# Fitting a minibinder to a DUF4145 protein

The binder covers a mostly helical surface of a bacterial DUF4145 domain-containing protein, where hydrophobic patches lie among charged side chains and short loops. Structures and outcomes here are all computed predictions, with nothing measured in a laboratory.

Target sequence: MNNFERTYFGDSIFSSIGRALTISTRFENGCKMLAVILGLKERPLFENEKKFNGFIKELYRKQLVKDIEKILNSKNDDGHFLHIARQSRNEIVHEFTRGLDAPIDLLPKDEIKNLDSRLIELVENISLGDLFISLILSRLTKEAIPNSQFINNYRNRILEWVMDRTE

Starting binder sequence: MFEEFSEESFEKLQELIYENPEEGLKFIQKKAYEFVKEKMENEGMTFNEAIDENVDLVKEDIKLIHKLMKEKFGVSSS

The binder has 78 residues and three helices. Each design changes the template, meaning the best binder so far, initially the starting sequence.

## 1. Position 10

Changing phenylalanine 10 to tyrosine makes predicted binding much weaker. In helix 1, Phe10 nestles among target Ser134, Leu135, Ser138, Pro146 and Phe150; tyrosine keeps only Ser138 and Phe150. The added hydroxyl probably fits poorly in this largely nonpolar pocket.

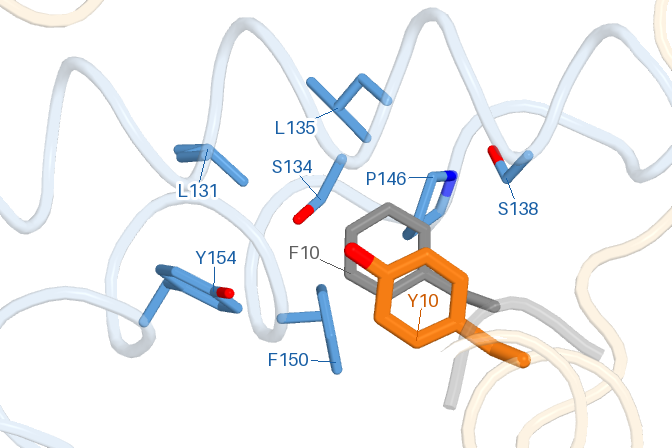
Phenylalanine 10 (gray, old) to tyrosine (orange, new), with target residues including Leu135 and Phe150 in blue. Only one of the repeated predictions is pictured each time, with dashes for its possible hydrogen bonds; the text goes by what most predictions agree on, which may be fewer bonds.

## 2. Positions 14, 61 and 69

Glutamine 14 to arginine, aspartate 61 to threonine and methionine 69 to leucine together come out behind in the prediction. Arg14 trades hydrogen bonds for a position near the target's similarly charged Arg26. In helix 3, Thr61 loses the salt bridge to target Arg139, while Leu69 reaches only Phe132 of methionine's hydrophobic target patch. Any of these could contribute.

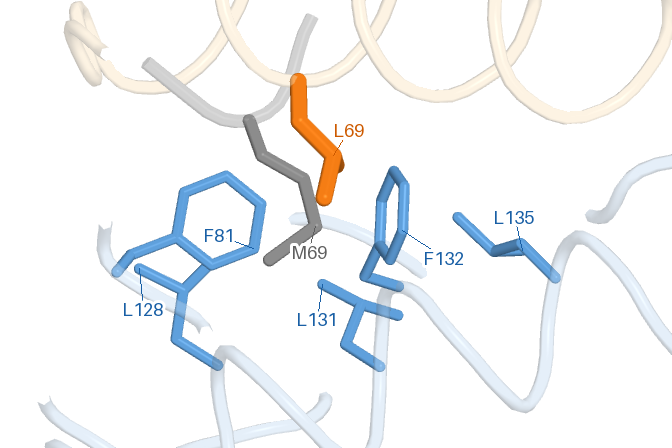
Methionine 69 to leucine, near target Phe81, Leu128, Leu131 and Phe132.

## 3. Positions 7, 59 and 61

With glutamate 7 to leucine, lysine 59 to histidine and aspartate 61 to serine, predicted binding is much weaker. Leu7 still meets target Phe150, and His59 gains target Leu38. Ser61 reduces the salt bridge with target Arg139 to a hydrogen bond, a plausible but unisolated cost.

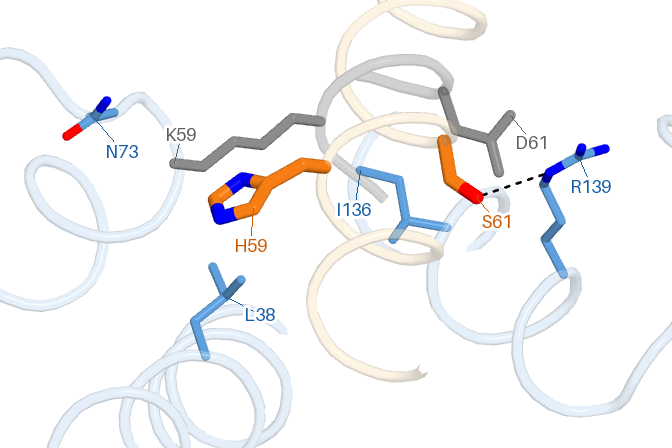
Aspartate 61 to serine and lysine 59 to histidine, near target Arg139 and Leu38.

## 4. Position 14

Glutamine 14 to serine falls far behind in the prediction. Glutamine lies against target Ser134 and hydrogen-bonds to it and Tyr154; serine bonds to target Arg26 instead. It is probably too short to fill the same space.

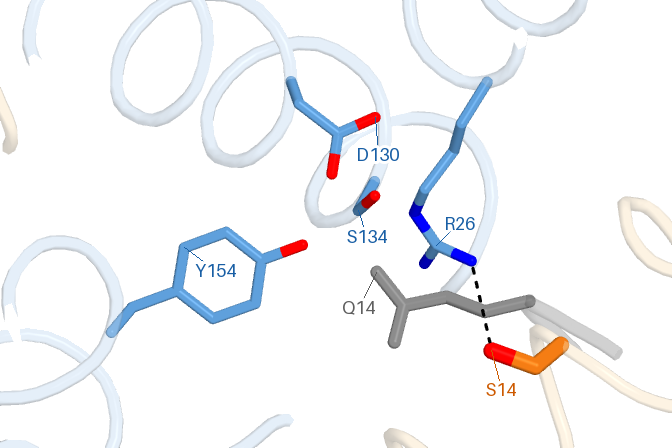
Glutamine 14 to serine, near target Arg26, Ser134 and Tyr154.

## 5. Position 6

Changing serine 6 to alanine leaves predicted binding much weaker. This loop serine has no consistent partner, and alanine merely grazes target residues 144–146. Farther away, binder His66 loses packing against target His80 and Phe81. The local contacts do not explain so large a drop.

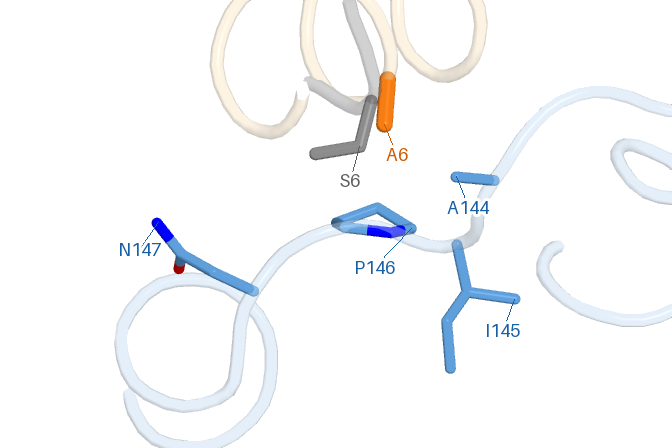
Serine 6 to alanine, beside target Ala144, Ile145 and Pro146.

## 6. Position 5

Phenylalanine 5 to valine makes predicted binding stronger, and this design becomes the template. Phenylalanine has no settled contact, whereas valine rests on target Ala144, Ile145 and Pro146. Binder Val5 and Glu3 both form backbone hydrogen bonds with Ile145. The smaller, beta-branched residue may help the binder's opening segment extend along this target loop.

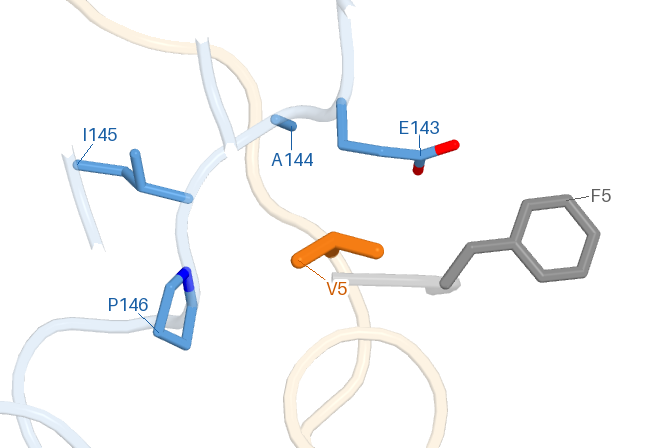
Phenylalanine 5 to valine, beside target Ala144, Ile145 and Pro146.

## 7. Positions 33, 66 and 78

Tyrosine 33 to leucine, histidine 66 to leucine and serine 78 to asparagine leave predicted binding about level, so the template stays. In helix 2, Leu33 gives up a hydrogen bond to the backbone of target Leu45. Leu66 keeps target Phe81 and Phe132, suitable partners for a nonpolar residue. Position 78 has no regular partner before or after.

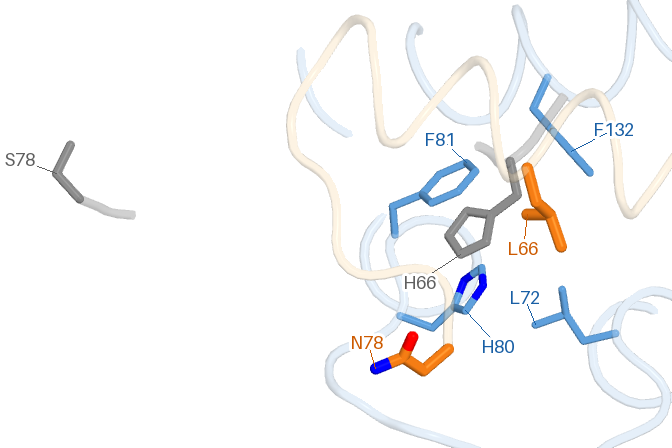
Histidine 66 to leucine and serine 78 to asparagine, with target Leu72, Phe81 and Phe132.

## 8. Positions 2, 18 and 73

Predicted binding is weaker with phenylalanine 2 to leucine, tyrosine 18 to glutamate and phenylalanine 73 to valine. Leu2 lets go of target Arg139 and Ile145, Glu18 loses all of tyrosine's contacts, and Val73 only skims the target patch around Leu128 and Ile151. The binder shifts, and no single missing ring can be blamed.

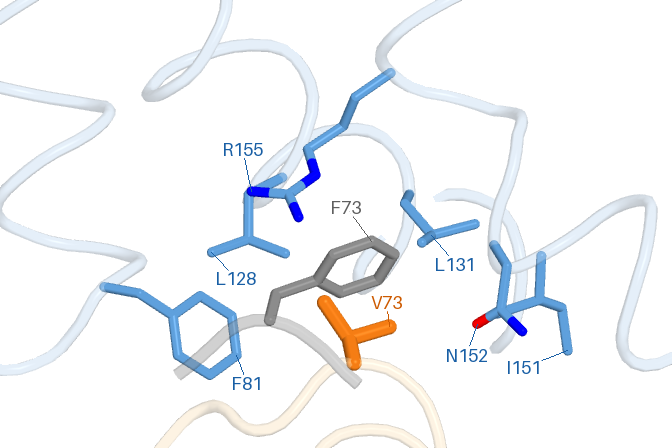
Phenylalanine 73 to valine, near target Phe81, Leu128, Leu131 and Ile151.

## 9. Positions 5, 14 and 66

Valine 5 to asparagine, glutamine 14 to leucine and histidine 66 to tyrosine come out roughly even in the prediction and are not kept. Asn5 releases the target loop, Leu14 retains packing on target Ser134 without hydrogen bonds, and Tyr66 keeps histidine's partners. A gain elsewhere may offset the loop loss.

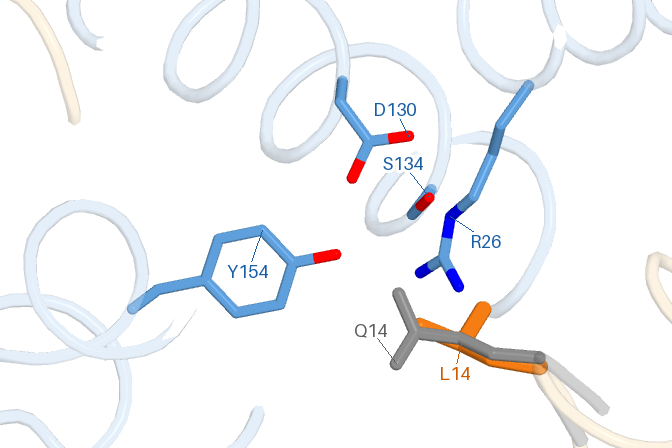
Glutamine 14 to leucine, near target Arg26, Ser134 and Tyr154.

## 10. Positions 14, 18 and 27

Combining glutamine 14 to leucine, tyrosine 18 to glutamate and phenylalanine 27 to lysine makes predicted binding much weaker. The binder moves and all three positions disengage. Charged residues probably substitute poorly for the rings that cover target Gly30, Leu137 and Thr141.

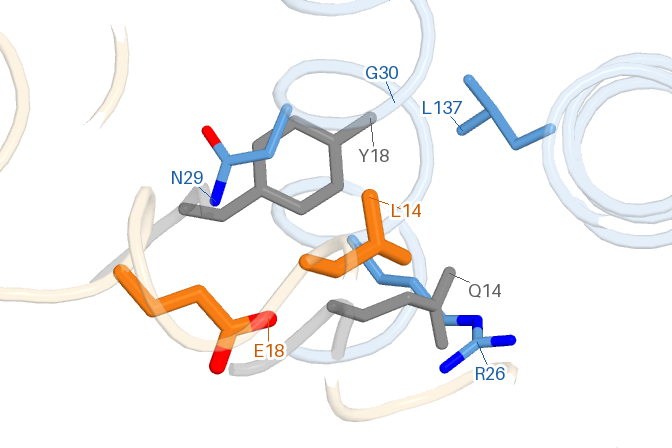
Tyrosine 18 to glutamate and glutamine 14 to leucine, near target Arg26 and Leu137, with the old binder overlaid on the new pose.

## 11. Positions 25, 31 and 62

Leucine 25 to tyrosine, lysine 31 to leucine and isoleucine 62 to valine land far behind in the prediction. In helix 2, Leu25 sits among target Met33, Val36, Phe52 and Phe55; tyrosine, perhaps too bulky, keeps only Met33. Leu31 loosens contact with target Thr141, while Val62 retains target Phe132 and Ile136.

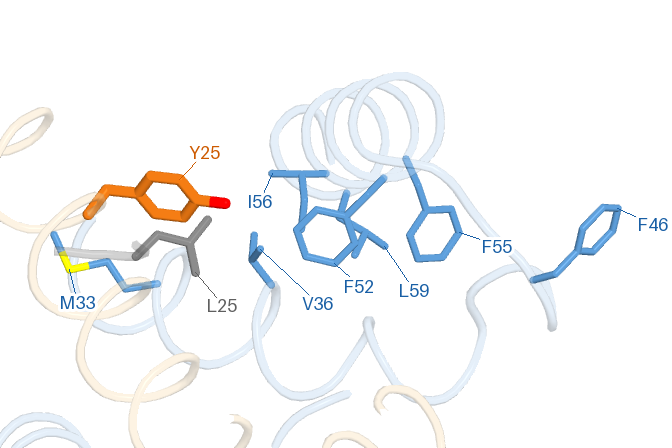
Leucine 25 to tyrosine, near target Met33, Val36, Phe52 and Phe55.

## 12. Position 59

Lysine 59 to glutamate leaves predicted binding essentially unchanged, and the template stands. Lysine has no lasting partner, and glutamate only brushes target Leu38 and Lys41. This helix 3 position seems too peripheral for charge to matter much.

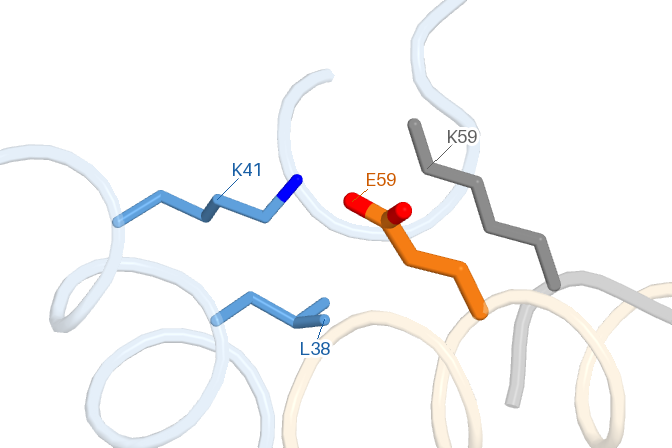
Lysine 59 to glutamate, near target Leu38 and Lys41.

## 13. Positions 4, 5 and 25

Predicted binding is much weaker after glutamate 4 to lysine, valine 5 to phenylalanine and leucine 25 to tyrosine. Lys4 loses target Asn147, and Phe5 touches the target loop without valine's backbone hydrogen bond. Tyr25 leaves leucine's pocket for target Tyr60. Either disturbed region could contribute.

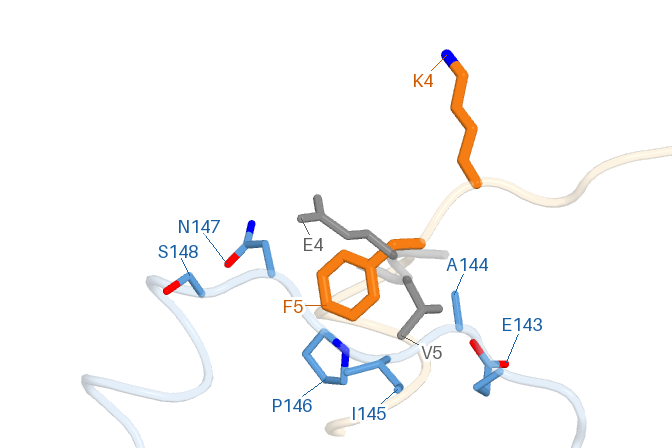
Valine 5 to phenylalanine and glutamate 4 to lysine, beside target Ile145 and Asn147.

## 14. Positions 10, 18 and 28

Phenylalanine 10 to isoleucine, tyrosine 18 to phenylalanine and isoleucine 28 to valine come out far behind in the prediction. The binder repositions: Ile10 meets target Arg26, Phe18 disengages, and Val28 exchanges target Ile37 for Met33, Val36 and Tyr60. Hydrophobicity alone apparently cannot replace the original shapes and tyrosine's hydrogen bond.

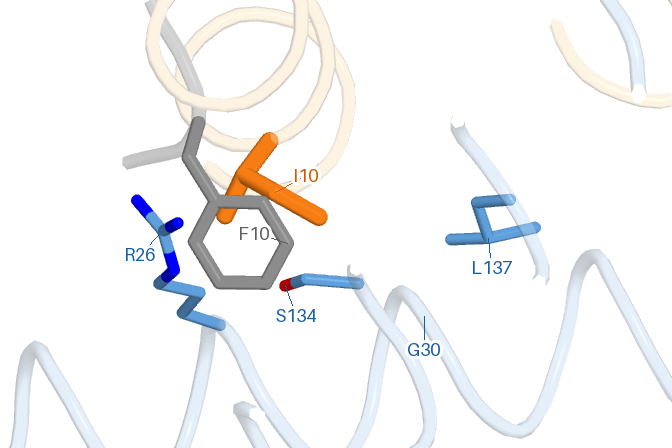
Phenylalanine 10 to isoleucine, near target Arg26 and Ser134, with the old binder overlaid on the new pose.

## 15. Position 18

Tyrosine 18 to proline makes predicted binding much weaker. Tyrosine covers target Arg26, Gly30 and Leu137 and hydrogen-bonds to Ser134; proline meets only target Met33 as the binder shifts. Lacking a backbone amide hydrogen, proline may also distort helix 1.

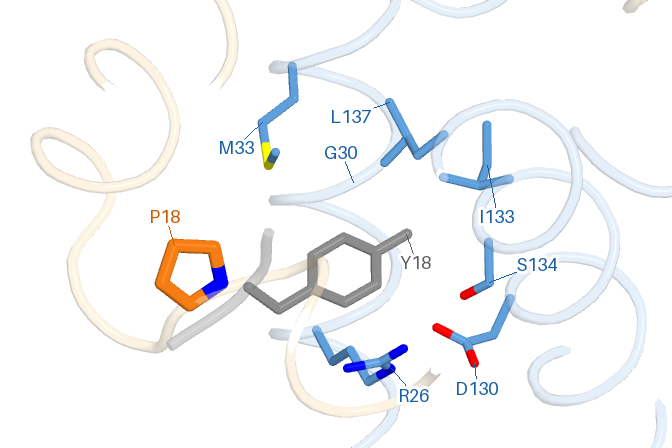
Tyrosine 18 to proline, near target Arg26, Met33, Ser134 and Leu137.

## 16. Position 72

Changing lysine 72 to arginine makes little difference to predicted binding and is not retained. Arginine keeps the hydrogen bond to target Ser148 but loses Asn152 and Ile151. Either long, positive side chain appears acceptable at this end of helix 3.

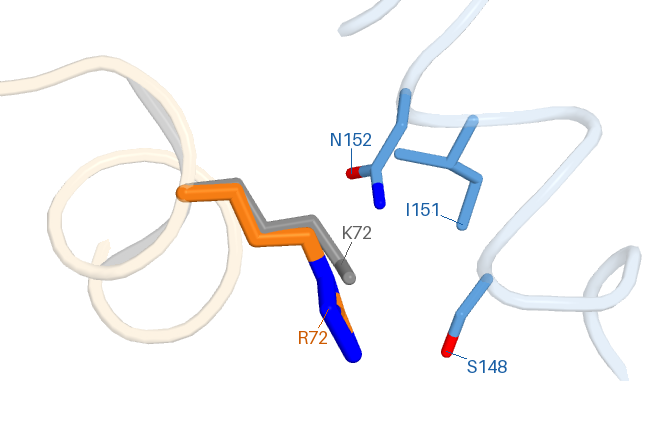
Lysine 72 to arginine, near target Ser148, Ile151 and Asn152.

## 17. Positions 14, 28 and 78

Glutamine 14 to leucine, isoleucine 28 to leucine and serine 78 to asparagine come out ahead in the prediction and are carried forward. In helix 2, Ile28 touches only target Ile37; leucine, branching farther from the backbone, also reaches Met33 and Leu140. Leu14 stays against target Ser134, and Asn78 remains unengaged. Broader packing at position 28 is a plausible explanation, although no design isolates it.

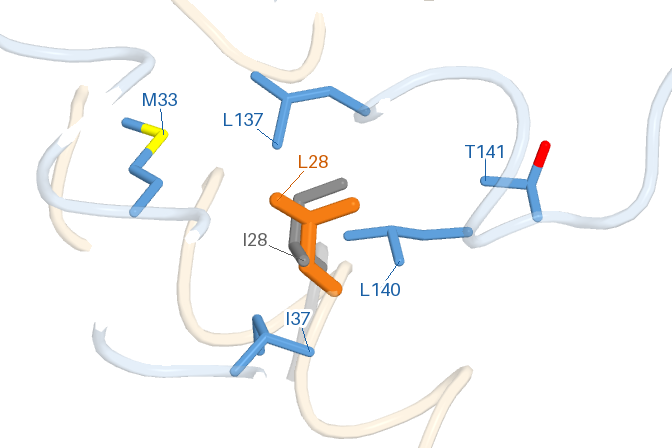
Isoleucine 28 to leucine, near target Met33, Ile37 and Leu140.

## What the target wants from a binder

Design 17 is the best overall, with much stronger predicted binding than the start. It carries phenylalanine 5 to valine, glutamine 14 to leucine, isoleucine 28 to leucine and serine 78 to asparagine.

Final binder sequence: MFEEVSEESFEKLLELIYENPEEGLKFLQKKAYEFVKEKMENEGMTFNEAIDENVDLVKEDIKLIHKLMKEKFGVSSN

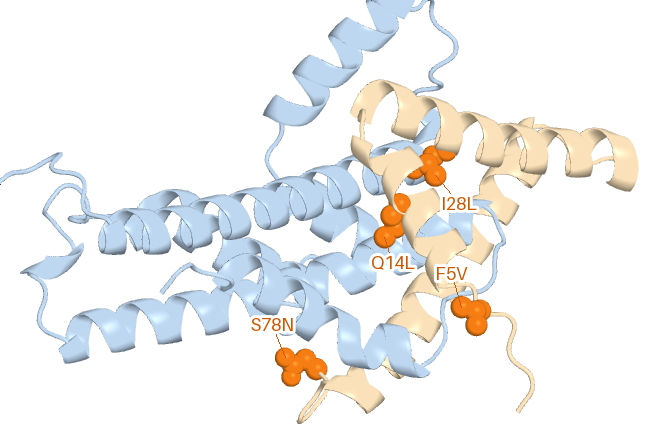
The final complex, with the target pale blue, the binder pale orange and changed side chains as orange spheres.

In the binder's helix 1, the predictions favor aromatic anchors: Phe10 in its pocket and Tyr18 supplying both packing and a hydrogen bond. Position 14 suits glutamine or leucine, which both reach target Ser134. In the opening loop, valine at position 5 is preferred to phenylalanine.

Evidence for the other helices comes mostly from combined changes and is less certain. There the predictions favor leucines at binder positions 25 and 28, negative Asp61 opposite target Arg139, and large hydrophobic Met69 and Phe73 against the target patch around Phe81 and Leu131. Binder positions 59, 66, 72 and 78 appear more tolerant.

The predictions argue most directly against tyrosine at 10, serine at 14, proline at 18 and, for unclear reasons, alanine at 6. More tentatively, they favor avoiding glutamate at 18, tyrosine at 25 and loss of the charge at 61.